# Reviewing a nanobody against a Verrucomicrobiota nucleotidyltransferase

The target is a nucleotidyltransferase from Verrucomicrobiota, or possibly one domain of it.

Target sequence: MKNKHTILQIIRGIEPEIRDFGVANLWMFGSAARDETIIHDVDFLVEFVDRPSFMAFMNLKFFLEEKIGMPVDLFTKQSCPDRFMRRIKSDLLHVA

The binder is a nanobody (VHH) of 122 residues.

Starting design: QVQLQESGGGLVQAGGSLRLSCAVSGSSSIPYATDWYRQAPGKQRELVASLSSGGSTEYADSVKGRFTITRDNAKNTVYLQMNSLKPEDTAVYYCHAAYDNDRRPGTFIFYWGQGTQVTVSS

In silico complex, binder last:
Amino acid sequence: MKNKHTILQIIRGIEPEIRDFGVANLWMFGSAARDETIIHDVDFLVEFVDRPSFMAFMNLKFFLEEKIGMPVDLFTKQSCPDRFMRRIKSDLLHVA
Amino acid sequence: QVQLQESGGGLVQAGGSLRLSCAVSGSSSIPYATDWYRQAPGKQRELVASLSSGGSTEYADSVKGRFTITRDNAKNTVYLQMNSLKPEDTAVYYCHAAYDNDRRPGTFIFYWGQGTQVTVSS
Repeated sequence: MKNKHTILQIIRGIEPEIRDFGVANLWMFGSAARDETIIHDVDFLVEFVDRPSFMAFMNLKFFLEEKIGMPVDLFTKQSCPDRFMRRIKSDLLHVA
Repeated sequence: QVQLQESGGGLVQAGGSLRLSCAVSGSSSIPYATDWYRQAPGKQRELVASLSSGGSTEYADSVKGRFTITRDNAKNTVYLQMNSLKPEDTAVYYCHAAYDNDRRPGTFIFYWGQGTQVTVSS
């Protein structure tokens, strides 16, 4: 189990690889972004430069899980309803 | 509950062919995507072929032109035809399905098969 600081250091170290997946922006949200005492999953909101294939989306998800060593829930900005976006807005932390 | 059952693995000579099958039970809906992954000992799991609900396909560069993913909707079964096999294709092959998650829009619910061994001898 990792904390917010450690997760952010990992992301900084892999930023070029994240860009190679076609990522324009990456935000962390939820319990990890709030630095809660117990973090079981890491939630990311991703914006791609272009519409990703399913393979590209899944490859990014698995890449992040492997580097962080924790389960990752990956949400695309293009697919999220406005109601969901409003709910997470206060948690969003731009990480790449 | 959605269940995926692979079959068709085995031992084959280099240059040979195999067809893997993935039978899907427990759902009448078509998944957003059905995929084949492979994992060789000591290596990371690799997504080798993906088939969308709309019929679009995508392949890893290492298998393009040799592998073909298809679906038989009547049998609710997805196939991976593997031609011109190489020793480097030796791995456990896993069927995988992604279904839209109605409770968390923008995410998927994933199901995995148990895997089937493919061994390509030189």

The site has two main parts. A helical face of the target presents Phe54, Met55, Phe57, Met58 and Phe62 alongside the charged Lys61, Glu65 and Glu66. Next to it lies a strand running from Asp73 to Thr76, followed by Ser79 and Pro81. The starting nanobody covers this surface with its three CDR loops and part of its framework.

All structures and binding outcomes here come from computer prediction, and none has been measured experimentally. Residues are numbered sequentially along each chain, without an antibody numbering scheme. Each step makes one edit to the incumbent, the best design so far, and is judged against it.

Step 1. Thr107Asn edits a CDR3 residue that rests against the target's Phe75. Predicted affinity is higher, and the edit is carried forward. Asn107 keeps the Phe75 contact and adds a hydrogen bond to the backbone of the target's Leu74. Its amide reaches farther than the threonine hydroxyl, which probably lets it meet a polar backbone group along the strand.

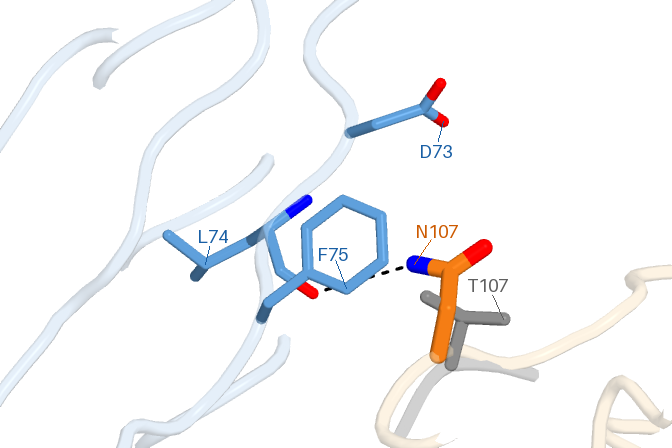
Thr107Asn beside the target's Asp73, Leu74 and Phe75, with the old side chain in gray, the new one in orange and target residues in blue. Dashes in these pictures mark polar contacts in a single prediction; the description keeps to bonds found in a majority of the models.

Step 2. Ser50Gly removes a small CDR2 side chain that only grazes the target's Phe54 and Met55. Predicted affinity is far lower, so Ser50 stays. The variant cannot be placed on the target with confidence, and such light contacts do not explain so large a loss. Glycine may loosen the backbone here or leave a gap beside the target's helix.

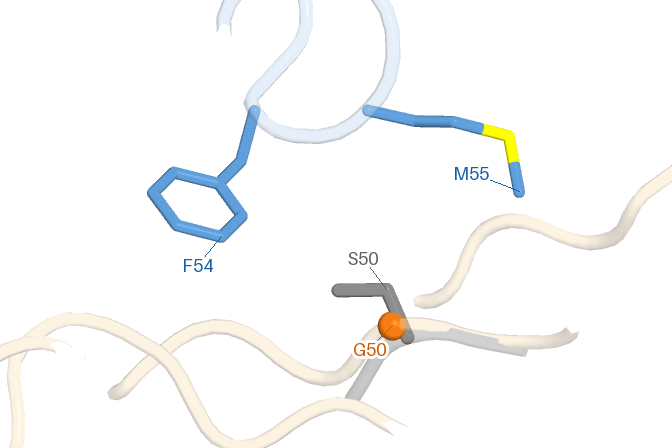
Ser50Gly with the target's Phe54 and Met55.

Step 3. Phe110His changes a CDR3 ring that lies against the target's Met58 and Lys61. Predicted affinity is about the same, and the incumbent stands. His110 touches the same residues, which suggests that a smaller, more polar ring can still cover the methionine and the hydrocarbon stem of the lysine.

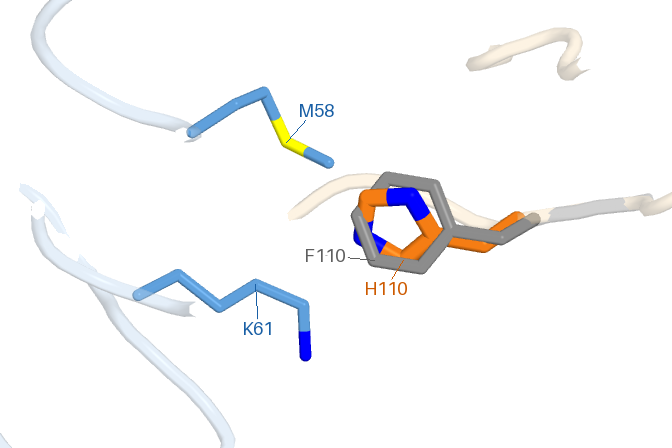
Phe110His with the target's Met58 and Lys61.

Step 4. Phe110Tyr adds a hydroxyl to that same ring, which sits against the target's Met58 and Lys61. This time predicted affinity is higher, and Tyr110 joins Asn107 in the incumbent. The contact partners are unchanged, so they do not account for the gain. A full-sized ring with a polar tip may suit a spot where a nonpolar surface meets a charged one.

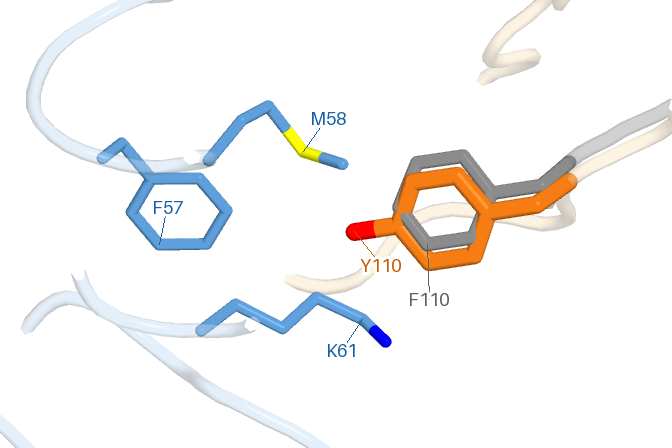
Phe110Tyr with the target's Phe57, Met58 and Lys61.

Step 5. Gly106Trp puts a bulky ring at a CDR3 position that lightly brushes the target's Leu74, Phe75, Thr76 and Ser79. The result is lower predicted affinity, and the glycine is retained. Trp106 makes only faint contact with Leu74, Phe75 and Ser79, while the binder's neighboring Pro105 loses its hold on the target's Pro81. The loop probably shifts to make room for the ring and gets little in return.

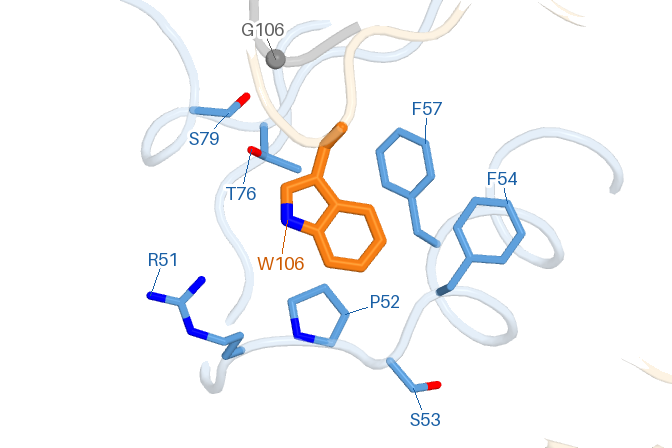
Gly106Trp, with the old binder overlaid on the new pose, near target residues including Phe54, Phe57, Thr76 and Ser79.

Step 6. Gly54Asp adds a negative charge at a CDR2 position with no consistent target contact. Predicted affinity is essentially unchanged, and the edit is not kept. The binder's Asp54 finds no lasting partner either, and presumably stays in solvent.

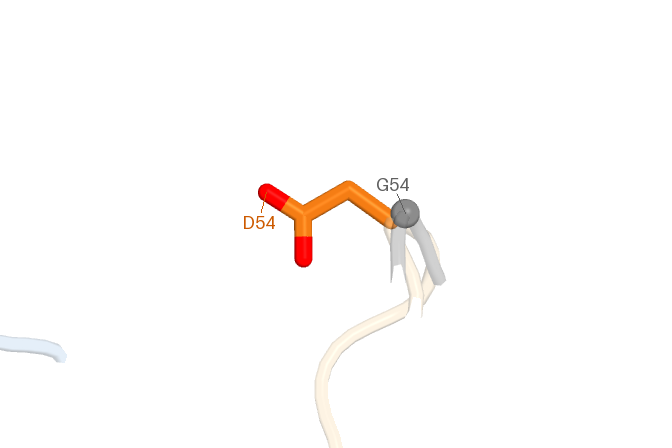
Gly54Asp, with no target residue near enough to draw.

Step 7. Asp35Val replaces a CDR1 carboxylate that, in the incumbent, just skims the target's Phe54. The edit gives higher predicted affinity and is adopted. Val35 settles against Phe54, and contacts form elsewhere too: the binder's Leu47 meets the target's Asn59 and Phe62, and its Ser50 closes onto Met55. A charge is costly to bury beside a nonpolar ring, so exchanging it for valine likely lets this whole face sit closer to the helix.

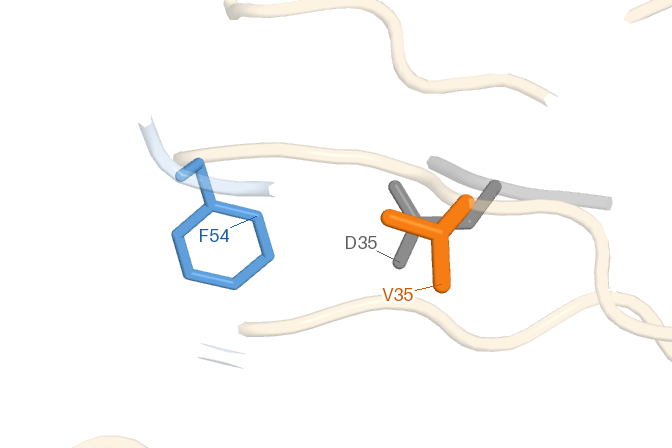
Asp35Val with the target's Phe54.

Step 8. Tyr110Arg trades the CDR3 ring lying against the target's Met58 and Lys61 for a long, positively charged side chain. Predicted affinity is much lower, and Tyr110 remains. Arg110 forms a salt bridge with the target's Asp73 and still touches Lys61, but it brings like charges together there and gives up Met58. Repulsion and lost packing appear to outweigh the salt bridge. Phenylalanine, histidine and tyrosine all keep the Met58 contact, and all fare better.

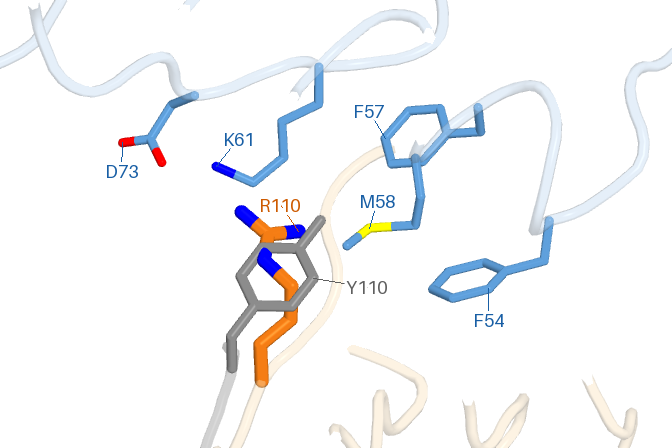
Tyr110Arg with the target's Phe54, Phe57, Met58, Lys61 and Asp73.

Step 9. Glu58Lys reverses the charge of a CDR2 residue that hydrogen-bonds to the target's Ser53 and leans on Met55. A large drop in predicted affinity follows, so the glutamate stays. No reliable binding pose emerges for the variant. Lysine cannot accept a hydrogen bond as a carboxylate does, and losing that anchor at the start of the target's helix is a plausible cause.

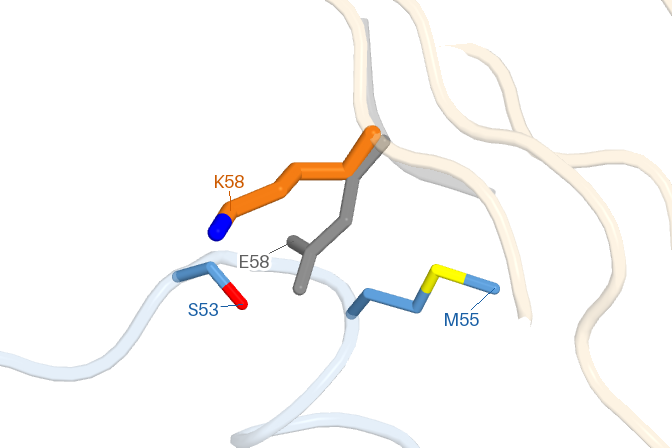
Glu58Lys with the target's Ser53 and Met55.

Step 10. Tyr59Val shrinks a CDR2 residue that has only marginal contact with the target's Met55. Predicted affinity holds about level, leaving the incumbent in place. Val59 is just as peripheral to Met55, so the tyrosine ring seems to add little at the interface.

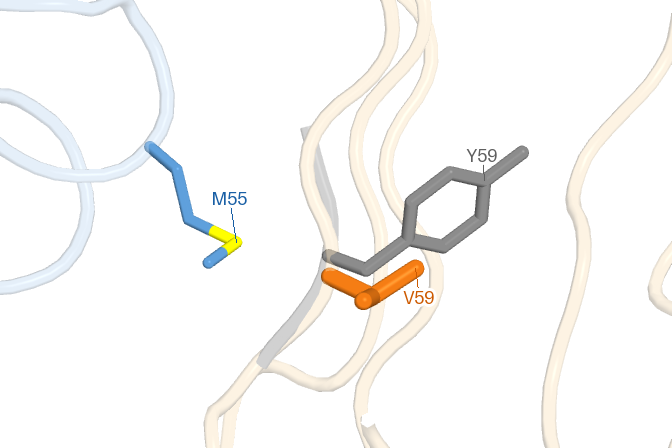
Tyr59Val with the target's Met55.

Step 11. Ser50Thr adds a methyl group to the CDR2 serine, which now rests on the target's Met55. There is no clear change in predicted affinity, and the serine is kept. Thr50 preserves the contact, and the binder's Glu58 gains a hydrogen bond to the Met55 backbone without evident benefit. Taken with the glycine result, this suggests that the position needs a side chain and that either small hydroxyl-bearing one will serve.

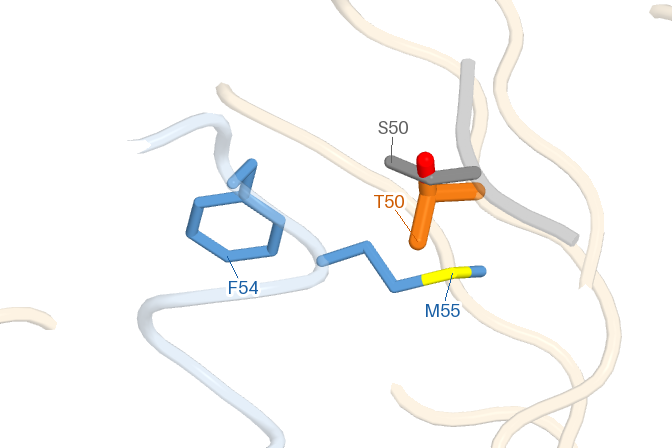
Ser50Thr with the target's Phe54 and Met55.

Step 12. Phe108Asp puts a carboxylate in place of the CDR3 ring that nestles against the target's Phe54 and Phe57. Predicted affinity is far lower, and the edit is dropped. Asp108 has no stable target contact, and a backbone-to-backbone hydrogen bond between the binder's Gly106 and the target's Thr76 disappears. The ring probably both fills an aromatic patch and holds the loop against the strand, and a short, charged side chain does neither.

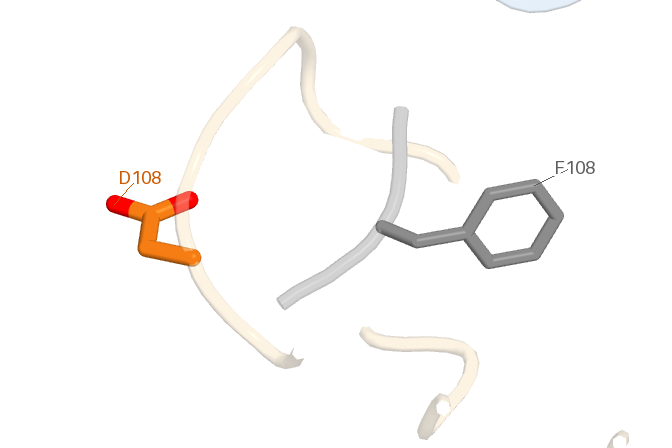
Phe108Asp, with the old binder overlaid on the new pose and no target residue near enough to draw.

Step 13. Tyr59Gly removes the whole side chain from the CDR2 position at the fringe of the target's Met55. Predicted affinity again stays about the same, and Tyr59 is retained. Gly59 keeps the same faint contact. Since tyrosine, valine and glycine behave alike, the side chain seems to matter little to predicted binding.

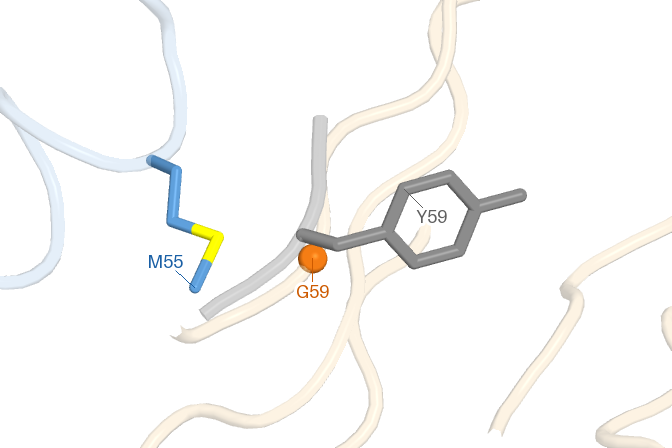
Tyr59Gly with the target's Met55.

Step 14. His96Ile changes a residue at the base of CDR3 that only just reaches the target's Met58. Predicted affinity comes out higher, and Ile96 enters the incumbent. The isoleucine presses against the target's Phe62, which the binder's framework also contacts. A compact, nonpolar side chain probably fits this hydrophobic region better than a polar imidazole does.

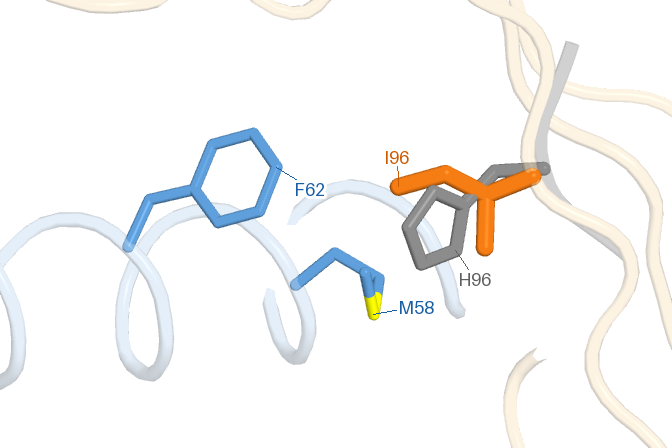
His96Ile with the target's Met58 and Phe62.

Step 15. Phe108Val substitutes a small nonpolar side chain for the CDR3 ring that contacts the target's Phe54 and Phe57. The variant has lower predicted affinity, so Phe108 stays. Like aspartate, valine makes no steady contact, and the backbone hydrogen bond from the binder's Gly106 to the target's Thr76 is again lost. The milder penalty fits the absence of a charge, but nonpolar character alone seems insufficient without the ring's reach.

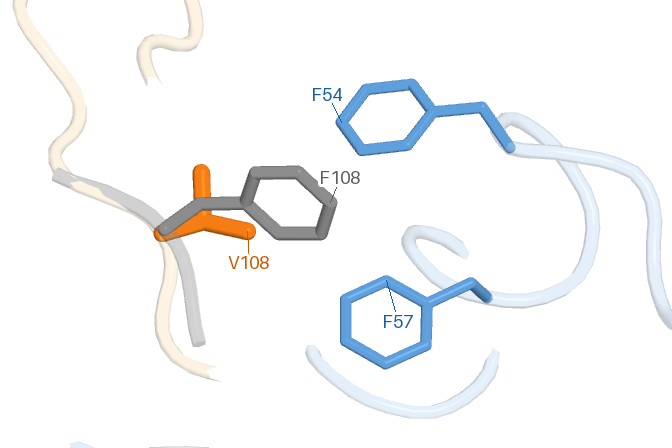
Phe108Val with the target's Phe54 and Phe57.

Step 16. Ile96Trp enlarges the CDR3 residue that sits against the target's Phe62. Predicted affinity is lower, and the isoleucine is kept. Trp96 touches the target's Met58 and Lys61 as well as Phe62, so broader contact does not mean a better fit. The indole may crowd the binder's Tyr110, which already occupies Met58 and Lys61.

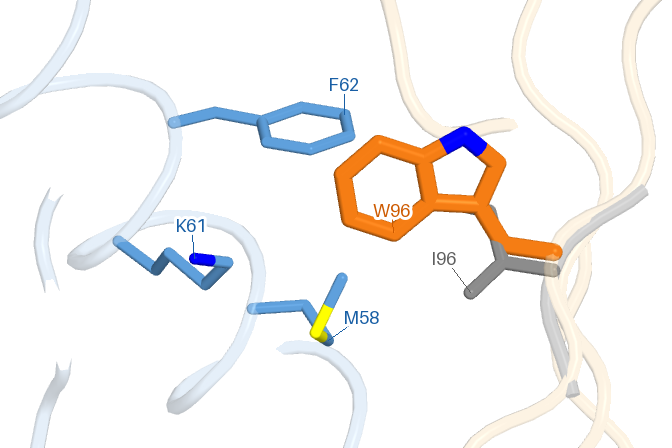
Ile96Trp with the target's Met58, Lys61 and Phe62.

The best design overall is the incumbent from step 14, carrying Asp35Val/His96Ile/Thr107Asn/Phe110Tyr. Its predicted affinity is far higher than that of the starting design, and its interface is modelled with confidence.

Final design: QVQLQESGGGLVQAGGSLRLSCAVSGSSSIPYATVWYRQAPGKQRELVASLSSGGSTEYADSVKGRFTITRDNAKNTVYLQMNSLKPEDTAVYYCIAAYDNDRRPGNFIYYWGQGTQVTVSS

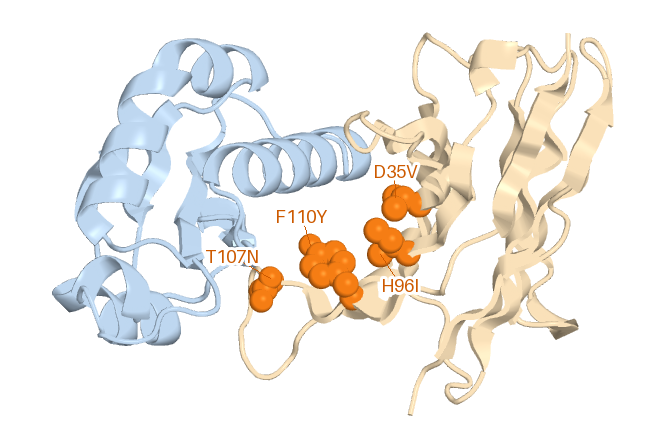
The whole final complex, with the target in pale blue, the binder in pale orange and the side chains that differ from the start as orange spheres.

The predictions favor a close, nonpolar cover over the target's helical face. The target's Phe54 is surrounded by the binder's Tyr32, Ala33, Val35, Ala98 and Phe108, while its Phe62 is met by Tyr37, Arg45, Leu47 and Ile96. Binder positions 35 and 96 do best with compact hydrophobic side chains. Position 108 calls for a large ring that reaches the target's Phe54 and Phe57, and position 110 for a ring across Met58 and Lys61, with tyrosine the best tried.

Polar contacts border this core. The predictions favor keeping the binder's Glu58 for the target's Ser53, serine or threonine at 50 beside Met55, and Gly106 for its backbone bond to Thr76. Asparagine is preferred at 107, against the target's Phe75, although its bond to Leu74 is not evident in the final model. The binder's Arg104 forms salt bridges with the target's Asp43 and Asp73, and its Arg45 with Glu65 and Glu66, but neither arginine is tested by an edit. Binder positions 54 and 59 tolerate the changes tried and offer no gain.

The predictions argue against carboxylates facing the target's Phe54, a positive charge beside its Lys61, and charge reversal at binder position 58. They also disfavor glycine at 50, a small side chain at 108, and the bulk of tryptophan at 96 or 106.